A binder for this site on the UspA-like universal stress protein from Salinarchaeum must solve a mixed chemical problem. Hydrophobic side chains from a helix and neighboring strands lie among both acidic and basic residues, so covering the nonpolar surface also means accommodating the charges around it.

Target sequence: MSYLVPFDDSPLSRTALRRAGEFGRVMDERVVALVVVPPSTDYAREKGWIDPGEPYDADRIERGLRAAAREIAPDAEVRVETTEETDYRASMTTDVVRRIRQVAGDLEASVLFIGTANAGSVVTPVASVGSPVSDDPQYDVHLVRHADEDLAD

Starting nanobody (VHH): DVQLVESGGGLVQPGGSLRLSCAASGRTSSIDAMGWFRQAPGKAREFVVAIWNDGDILDAVSLEGRFTISRDNAKNTVYLQINSLRPEDTAVYYCASIVRLREDDPSPRSLELYWGQGTLVTVSS

Structure prediction before any mutation:
């Protein structure tokens, strides 16, 4: 069983990761910080991972996000994923959300800790979809709505 | 040290409601979060709900919103409102608190979990 934390270094995601690290420590649960880095300069700029005019460099972005995650939750496993080039009409955010759901299923995560900026369609309410179908595992969701003051930019 | 004292357990009929209380005393300024767990006969202890100092809540989706936590900061007390009780909700309910042992160490290693003694809730079939 594990806790999954989608992490993009936003204040809310930093707060979510800290809480997962704290809760995982006291519950003796594995914590996985999930960093999804799509192949998109625009997405990286919107996330603040690169400065305006800075070229896209996936390896540099990945190293920075791993370091940021480890500073907040040193005992967390950091998993880095990318997206498939399959959705030419939707935003990169849609593809990122799809990957987060896939990893949550693969890890059989028991709890997702999500910052509100990441939330929305990542959550799959079991009762809401009435859906048996999907292979989607059931997990609890902690929505972080307030960033800790020391983690805000 | 933090001490937790639960109250409010008892026997109720299916469809009924209960309100559990947990009062914290001692070094309560070191508490980061408080919450509730439960343990049914022959089962592992399972998470129910927790509330952080800023009011953010983590609750178990499987409980379908029937369990509501609230906090009275002036009394260092959290409450668990349990509605639409079912026989499978029969369990010992434990209050827990996450306490930071060292204020100068923000890492999870400085955290400990303190438990109350538990209060029994029995839902008659």
């Amino acid at each position: 069983m594990s806790y999954l934390v989608p992490f993009d270094d936003s204040p809310l995601s930093r707060t979510a990761l800290r809480r997962a690290g704290e809760f995982g420590r006291v519950m003796d649960e594995r914590v996985v910080a999930l960093v999804v880095v799509p192949p998109s300069t625009d997405y990286a700029r919107e996330k603040g991972w690169i400065d305006p005019g800075e070229p896209y460099d996936a390896d540099r972005i990945e190293r920075g996000l791993r370091a940021a995650a480890r500073e907040i939750a040193p005992d967390a496993e950091v998993r880095v994923e990318t997206t498939e080039e399959t959705d030419y009409r939707a935003s990169m955010t849609t593809d990122v959300v799809r990957r987060i759901r896939q990893v949550a299923g693969d890890l059989e995560a028991s709890v997702l800790f999500i910052g509100t900026a990441n939330a929305g369609s990542v959550v799959t309410p079991v009762a809401s979809v009435g859906s048996p179908v999907s292979d989607d595992p059931q997990y609890d969701v902690h929505l972080v709505r307030h960033a800790d003051e020391d983690l805000a930019d | 040290d933090v001490q937790l004292v639960e109250s409010g357990g008892g026997l109720v009929q299916p469809g009924g409601s209960l309100r559990l209380s947990c009062a914290a005393s001692g070094r309560t300024s070191s508490i980061d979060a408080m919450g509730w767990f439960r343990q049914a006969p022959g089962k592992a202890r399972e998470f129910v709900v927790a509330i952080w100092n800023d009011g953010d809540i983590l609750d178990a989706v499987s409980l379908e919103g029937r369990f509501t936590i609230s906090r009275d900061n002036a009394k260092n007390t959290v409450y668990l409102q349990i509605n639409s009780l079912r026989p499978e909700d029969t369990a010992v309910y434990y209050c827990a608190s996450i306490v930071r042992l060292r204020e100068d160490d923000p890492s999870p290693r400085s955290l400990e979990l303190y438990w109350g003694q538990g209060t029994l809730v029995t839902v008659s079939s």

Numbering runs sequentially along each chain, not by an antibody scheme. All structures and binding effects here are computed, not measured.

Initially, binder W52, L58 and I98 and framework F47 surround target F23. CDR2 also reaches target R19 and the strand carrying H142, while CDR3 lies along the helix at E22 to V26. Each trial edits the working design, the best binder so far.

## Trial 1: positions 56 and 58

With D56->Y and L58->R in CDR2, one would expect binding about as tight as before. The pose, however, differs. Y56 finds no stable partner, giving up salt bridges to target R19 and R145. R58 leaves the hydrophobic patch around target F23 to pair with D28 and the backbone of R25 and V26. These new contacts may offset the losses. The working design stays.

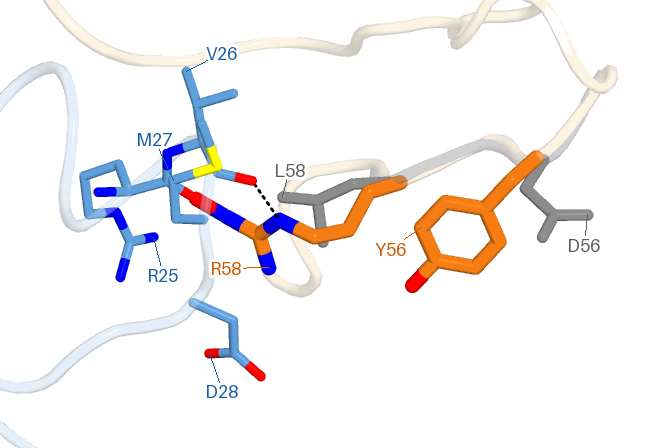
L58->R and D56->Y near target R25, V26, M27 and D28, with the old binder superposed on the new pose, old side chains gray, new ones orange and target residues blue. Here and below, any dashes link polar atoms that lie close in one sampled model; the discussion ignores those that don't recur across predictions.

## Trial 2: positions 55 and 111

For G55->A in CDR2 and L111->H in CDR3, the prediction is no real difference. A55 loses a faint contact with target R145. H111 rests against target E22, as leucine did, and adds a hydrogen bond, but binder R100 loses its salt bridge to that glutamate. The exchange may roughly balance, and neither edit is kept.

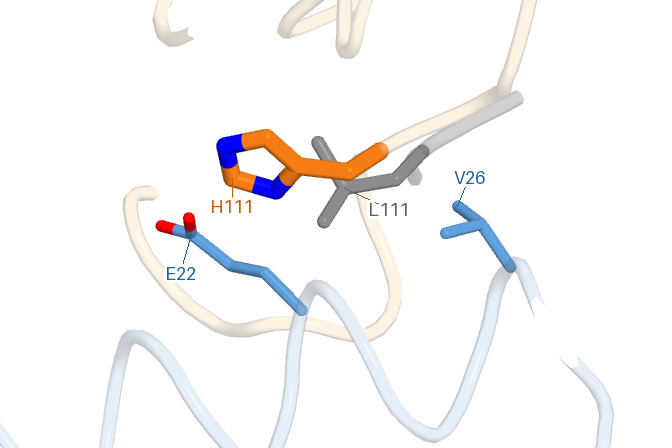
L111->H beside target E22 and V26.

## Trial 3: positions 98 and 109

With I98->E and R109->A in CDR3, the predicted grip loosens greatly. No reliable pose emerges, so only the old contacts offer clues. I98 lay against target F23 and V26, where a carboxylate would be costly to bury, and alanine cannot replace R109's salt bridge to target D75. Either could be responsible.

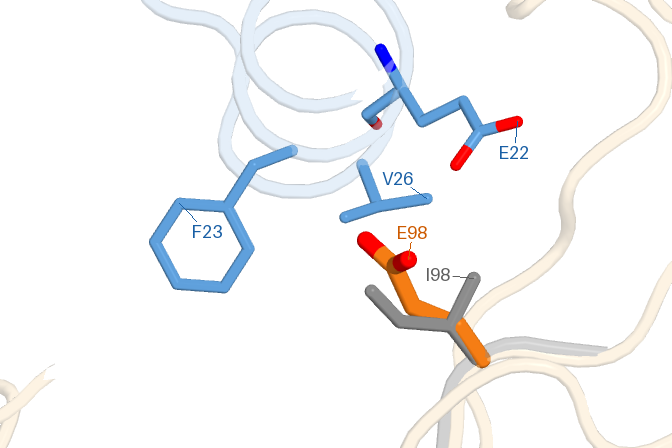
I98->E near target E22, F23 and V26, superposed on the earlier pose.

## Trial 4: positions 52 and 54

Applying W52->T and D54->Q to CDR2 strongly disfavors binding in the model. The pose becomes uncertain. Threonine is probably too small to span target R19, F23 and H142 as tryptophan did, and glutamine lacks the charge that paired D54 with target R19.

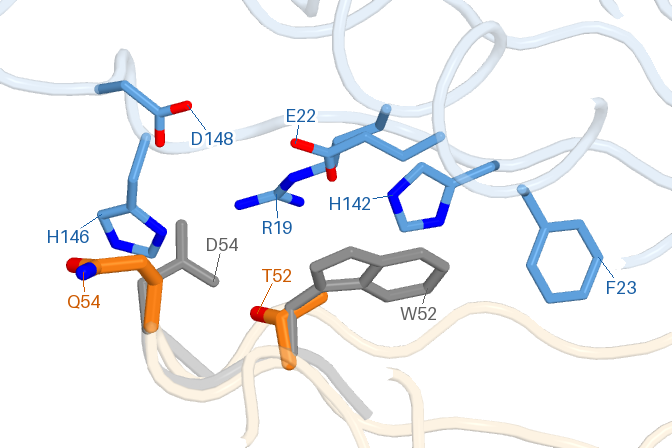
W52->T and D54->Q on the earlier pose, with target R19, E22, F23, H142, H146 and D148.

## Trial 5: positions 56 and 113

Together, D56->E in CDR2 and L113->R in CDR3 are a predicted loss for binding. The model cannot place this variant with confidence. Glutamate keeps the charge, but its extra carbon may misalign the bonds to target R19, R145 and H146. Arginine brings a charge to where leucine covered target V26.

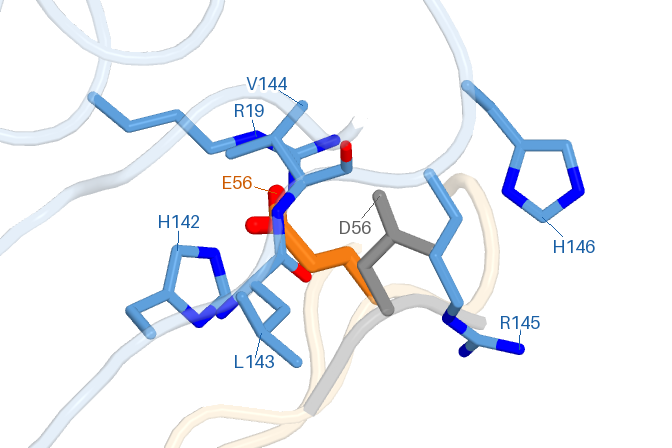
D56->E on the earlier pose, with target R19 and H142 through H146.

## Trial 6: positions 108 and 113

Against the working design, P108->Q with L113->Y in CDR3 computes as far worse. No dependable pose is found. P108 rested on target G21, E22 and R25, and its ring may also have steadied the loop. Tyrosine may be too bulky for leucine's place on target V26. The starting sequence remains the working design.

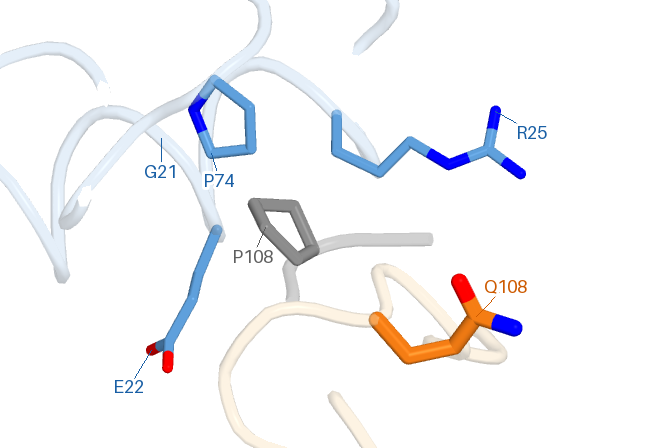
P108->Q on the earlier pose, near target G21, E22, R25 and P74.

## Trial 7: positions 59 and 111

With D59->N in CDR2 and L111->M in CDR3, one would expect much tighter binding. Position 59 still only grazes target D140, but no longer matches its negative charge. M111 keeps the packing on target E22, and both it and binder R109 gain backbone hydrogen bonds to target R25. Binder W52 bonds to E22 as R100's salt bridge disappears. Flexible methionine may help the loop settle, though the edits cannot be separated. Both enter the working design.

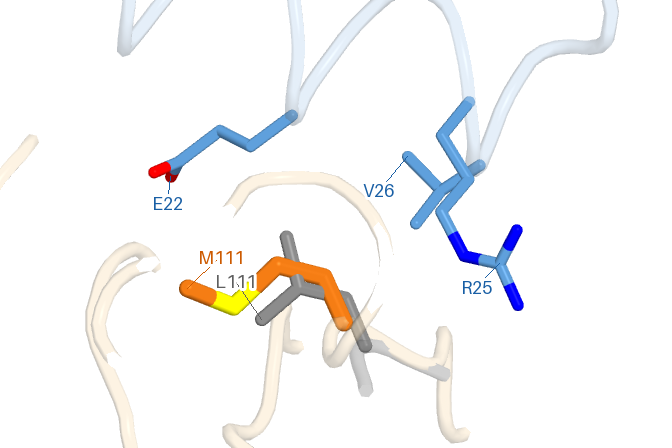
L111->M beside target E22, R25 and V26.

## Trial 8: positions 56 and 109

For D56->E and R109->Y, the prediction is far worse binding. The pose is unresolved. Tyrosine cannot reproduce R109's salt bridge to target D75, and glutamate again lengthens a side chain bonded to target R19, R145 and H146. Both D56->E variants fare poorly, but each carries a second edit.

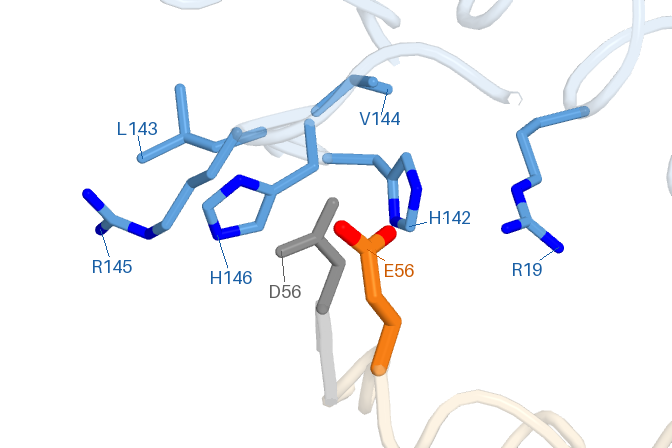
D56->E with target R19 and H142 through H146.

## Trial 9: positions 109 and 111

With R109->P and M111->L, the modelled grip loosens sharply. No trustworthy pose results. Proline removes the charge facing target D75 and constrains a backbone that bonded to target R25. Leucine was tolerated at 111 in the starting design, which casts suspicion on proline without isolating it.

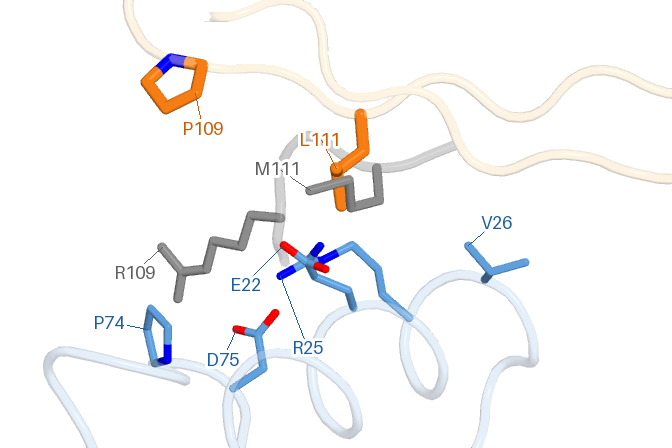
M111->L and R109->P near target E22, R25, V26, P74 and D75.

## Trial 10: positions 109 and 111

Applying R109->N and M111->Y heavily disfavors predicted binding. The binder's placement is again uncertain. Asparagine is short and uncharged, a poor substitute opposite target D75, while tyrosine may crowd the helix at target E22. Loss of the arginine is the common thread with trials 3, 8 and 9.

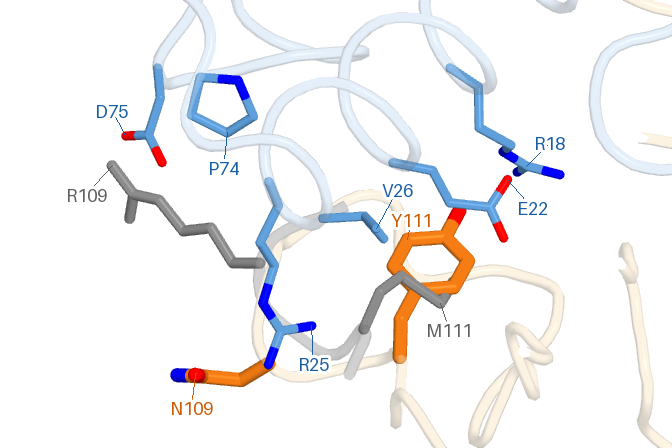
M111->Y and R109->N near target R18, E22, R25, V26, P74 and D75.

## Trial 11: positions 56 and 57

D56->S with I57->F in CDR2 is a predicted gain for binding. Serine trades aspartate's salt bridge to target R19 for a hydrogen bond and packs against target R145, so a charge here appears dispensable. F57 retains the backbone bond to target H142, and binder W52 now reaches target F113. Both edits are carried forward.

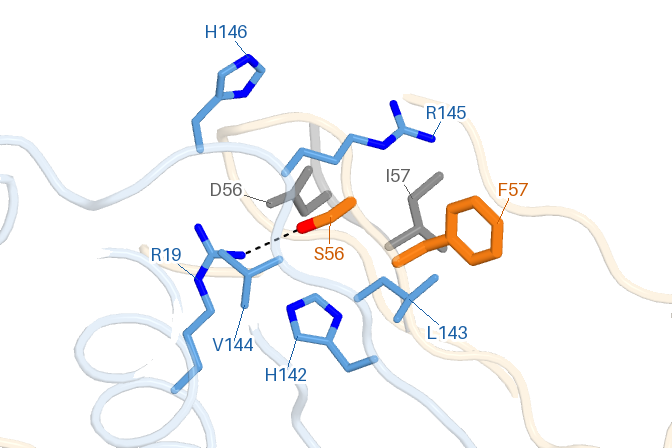
D56->S and I57->F with target R19 and H142 through H146.

## Trial 12: positions 56 and 57

Relative to this working design, S56->T with F57->W computes as worse. Both side chains grow, yet T56 still meets target R19 and R145, and W57 keeps the backbone bond to target H142. The contacts do not explain the decline.

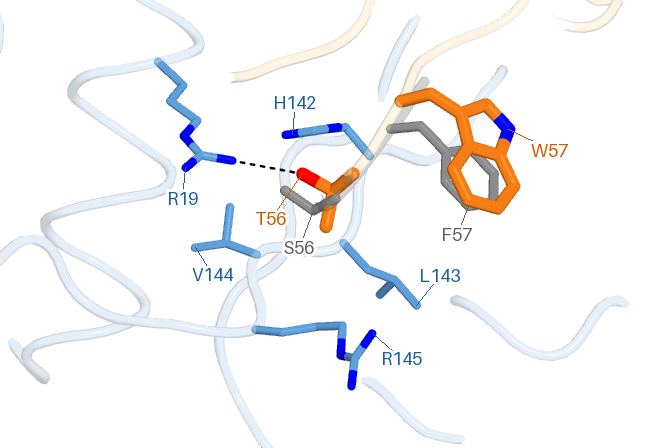
S56->T and F57->W with target R19 and H142 through R145.

## Trial 13: positions 32 and 57

With D32->N in CDR1 and F57->V in CDR2, one would expect tighter binding. D32 placed a negative charge beside target E22, whereas N32 hydrogen-bonds to it, plausibly turning repulsion into attraction. V57 preserves the backbone bond to target H142, which evidently needs no aromatic ring, and binder S56 gains its own bond to H142. The working design takes both edits.

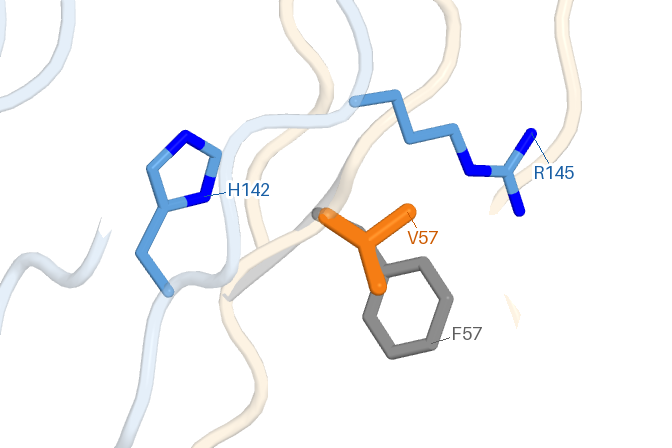
F57->V beside target H142 and R145.

## Trial 14: positions 54 and 59

For D54->N and N59->Y, the prediction is far worse binding. The pose shifts. N54 bonds to target D148, abandoning the salt bridge to R19 and bonds to the backbone of R145 and H146. Y59 merely brushes target V141 to L143, and binder W52 slips off target F113 and H142. Replacing an acid with an amide is probably costly when the acid has a basic partner, though tyrosine may contribute.

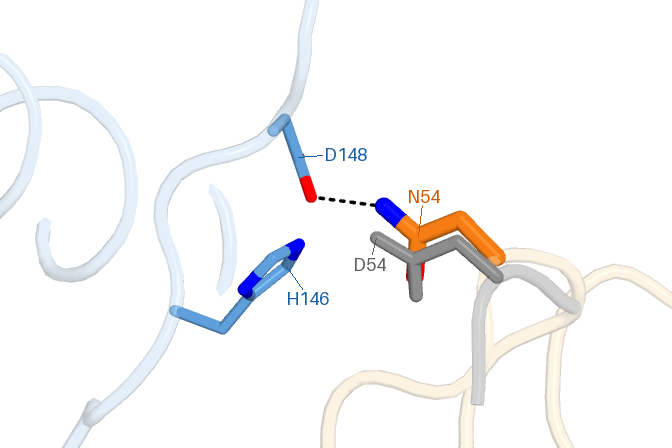
D54->N near target H146 and D148, with the old binder superposed on the new pose.

## Trial 15: positions 58 and 108

With L58->M and P108->A, the predicted grip loosens. M58 keeps target F23 and H142 and reaches F113, but loses V111, D140 and V141. A108 adds backbone bonds to target R25 and I72, while binder S56 loses its bonds to target R19 and H142. The CDR2 losses may outweigh the additions, and neither edit is kept.

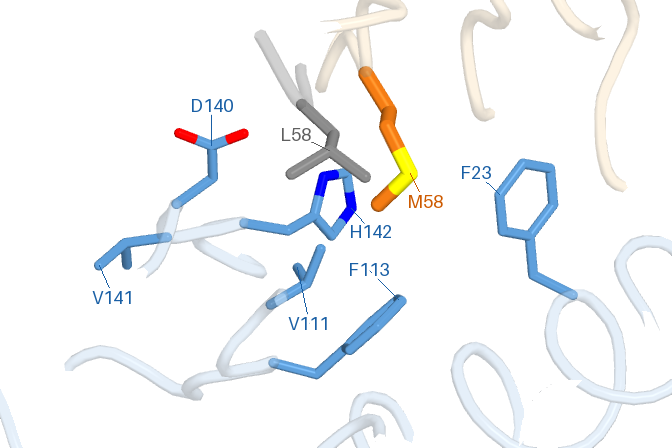
L58->M among target F23, V111, F113, D140, V141 and H142.

## What the target wants

The best design comes from trial 13 and carries D32->N, D56->S, I57->V, D59->N and L111->M. It has a confidently modelled interface and is predicted to bind far better than the start.

Final sequence: DVQLVESGGGLVQPGGSLRLSCAASGRTSSINAMGWFRQAPGKAREFVVAIWNDGSVLNAVSLEGRFTISRDNAKNTVYLQINSLRPEDTAVYYCASIVRLREDDPSPRSMELYWGQGTLVTVSS

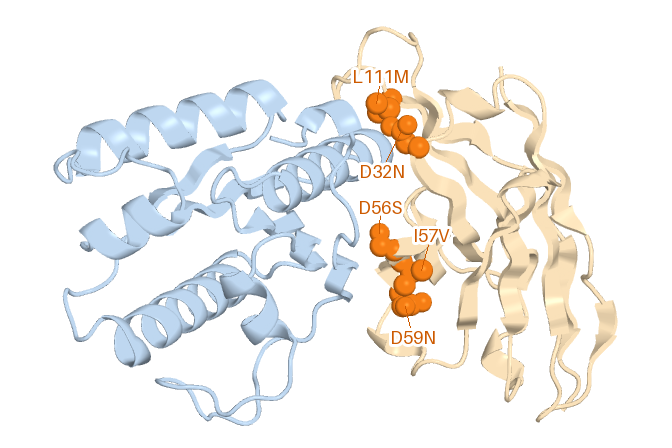
The final complex, with the target pale blue, the binder pale orange and side chains that differ from the start as orange spheres.

Because edits came in pairs, preferences at single positions are inferences. The predictions favor a hydrophobic center: binder W52, L58, I98 and F47 around target F23, with L113 on target V26 and F37 on target M27. Along the helix they favor proline at binder position 108 and methionine at 111.

At the rim, they favor two salt bridges, binder D54 to target R19 and binder R109 to target D75. Neutral amides suit binder positions 32 and 59, near target E22 and D140. A small serine suits 56, while 57 bonds to target H142 through its backbone and does well as valine.

The predictions argue against breaking either salt bridge, shrinking binder W52, putting charge at 98 or 113, or placing glutamate at 56.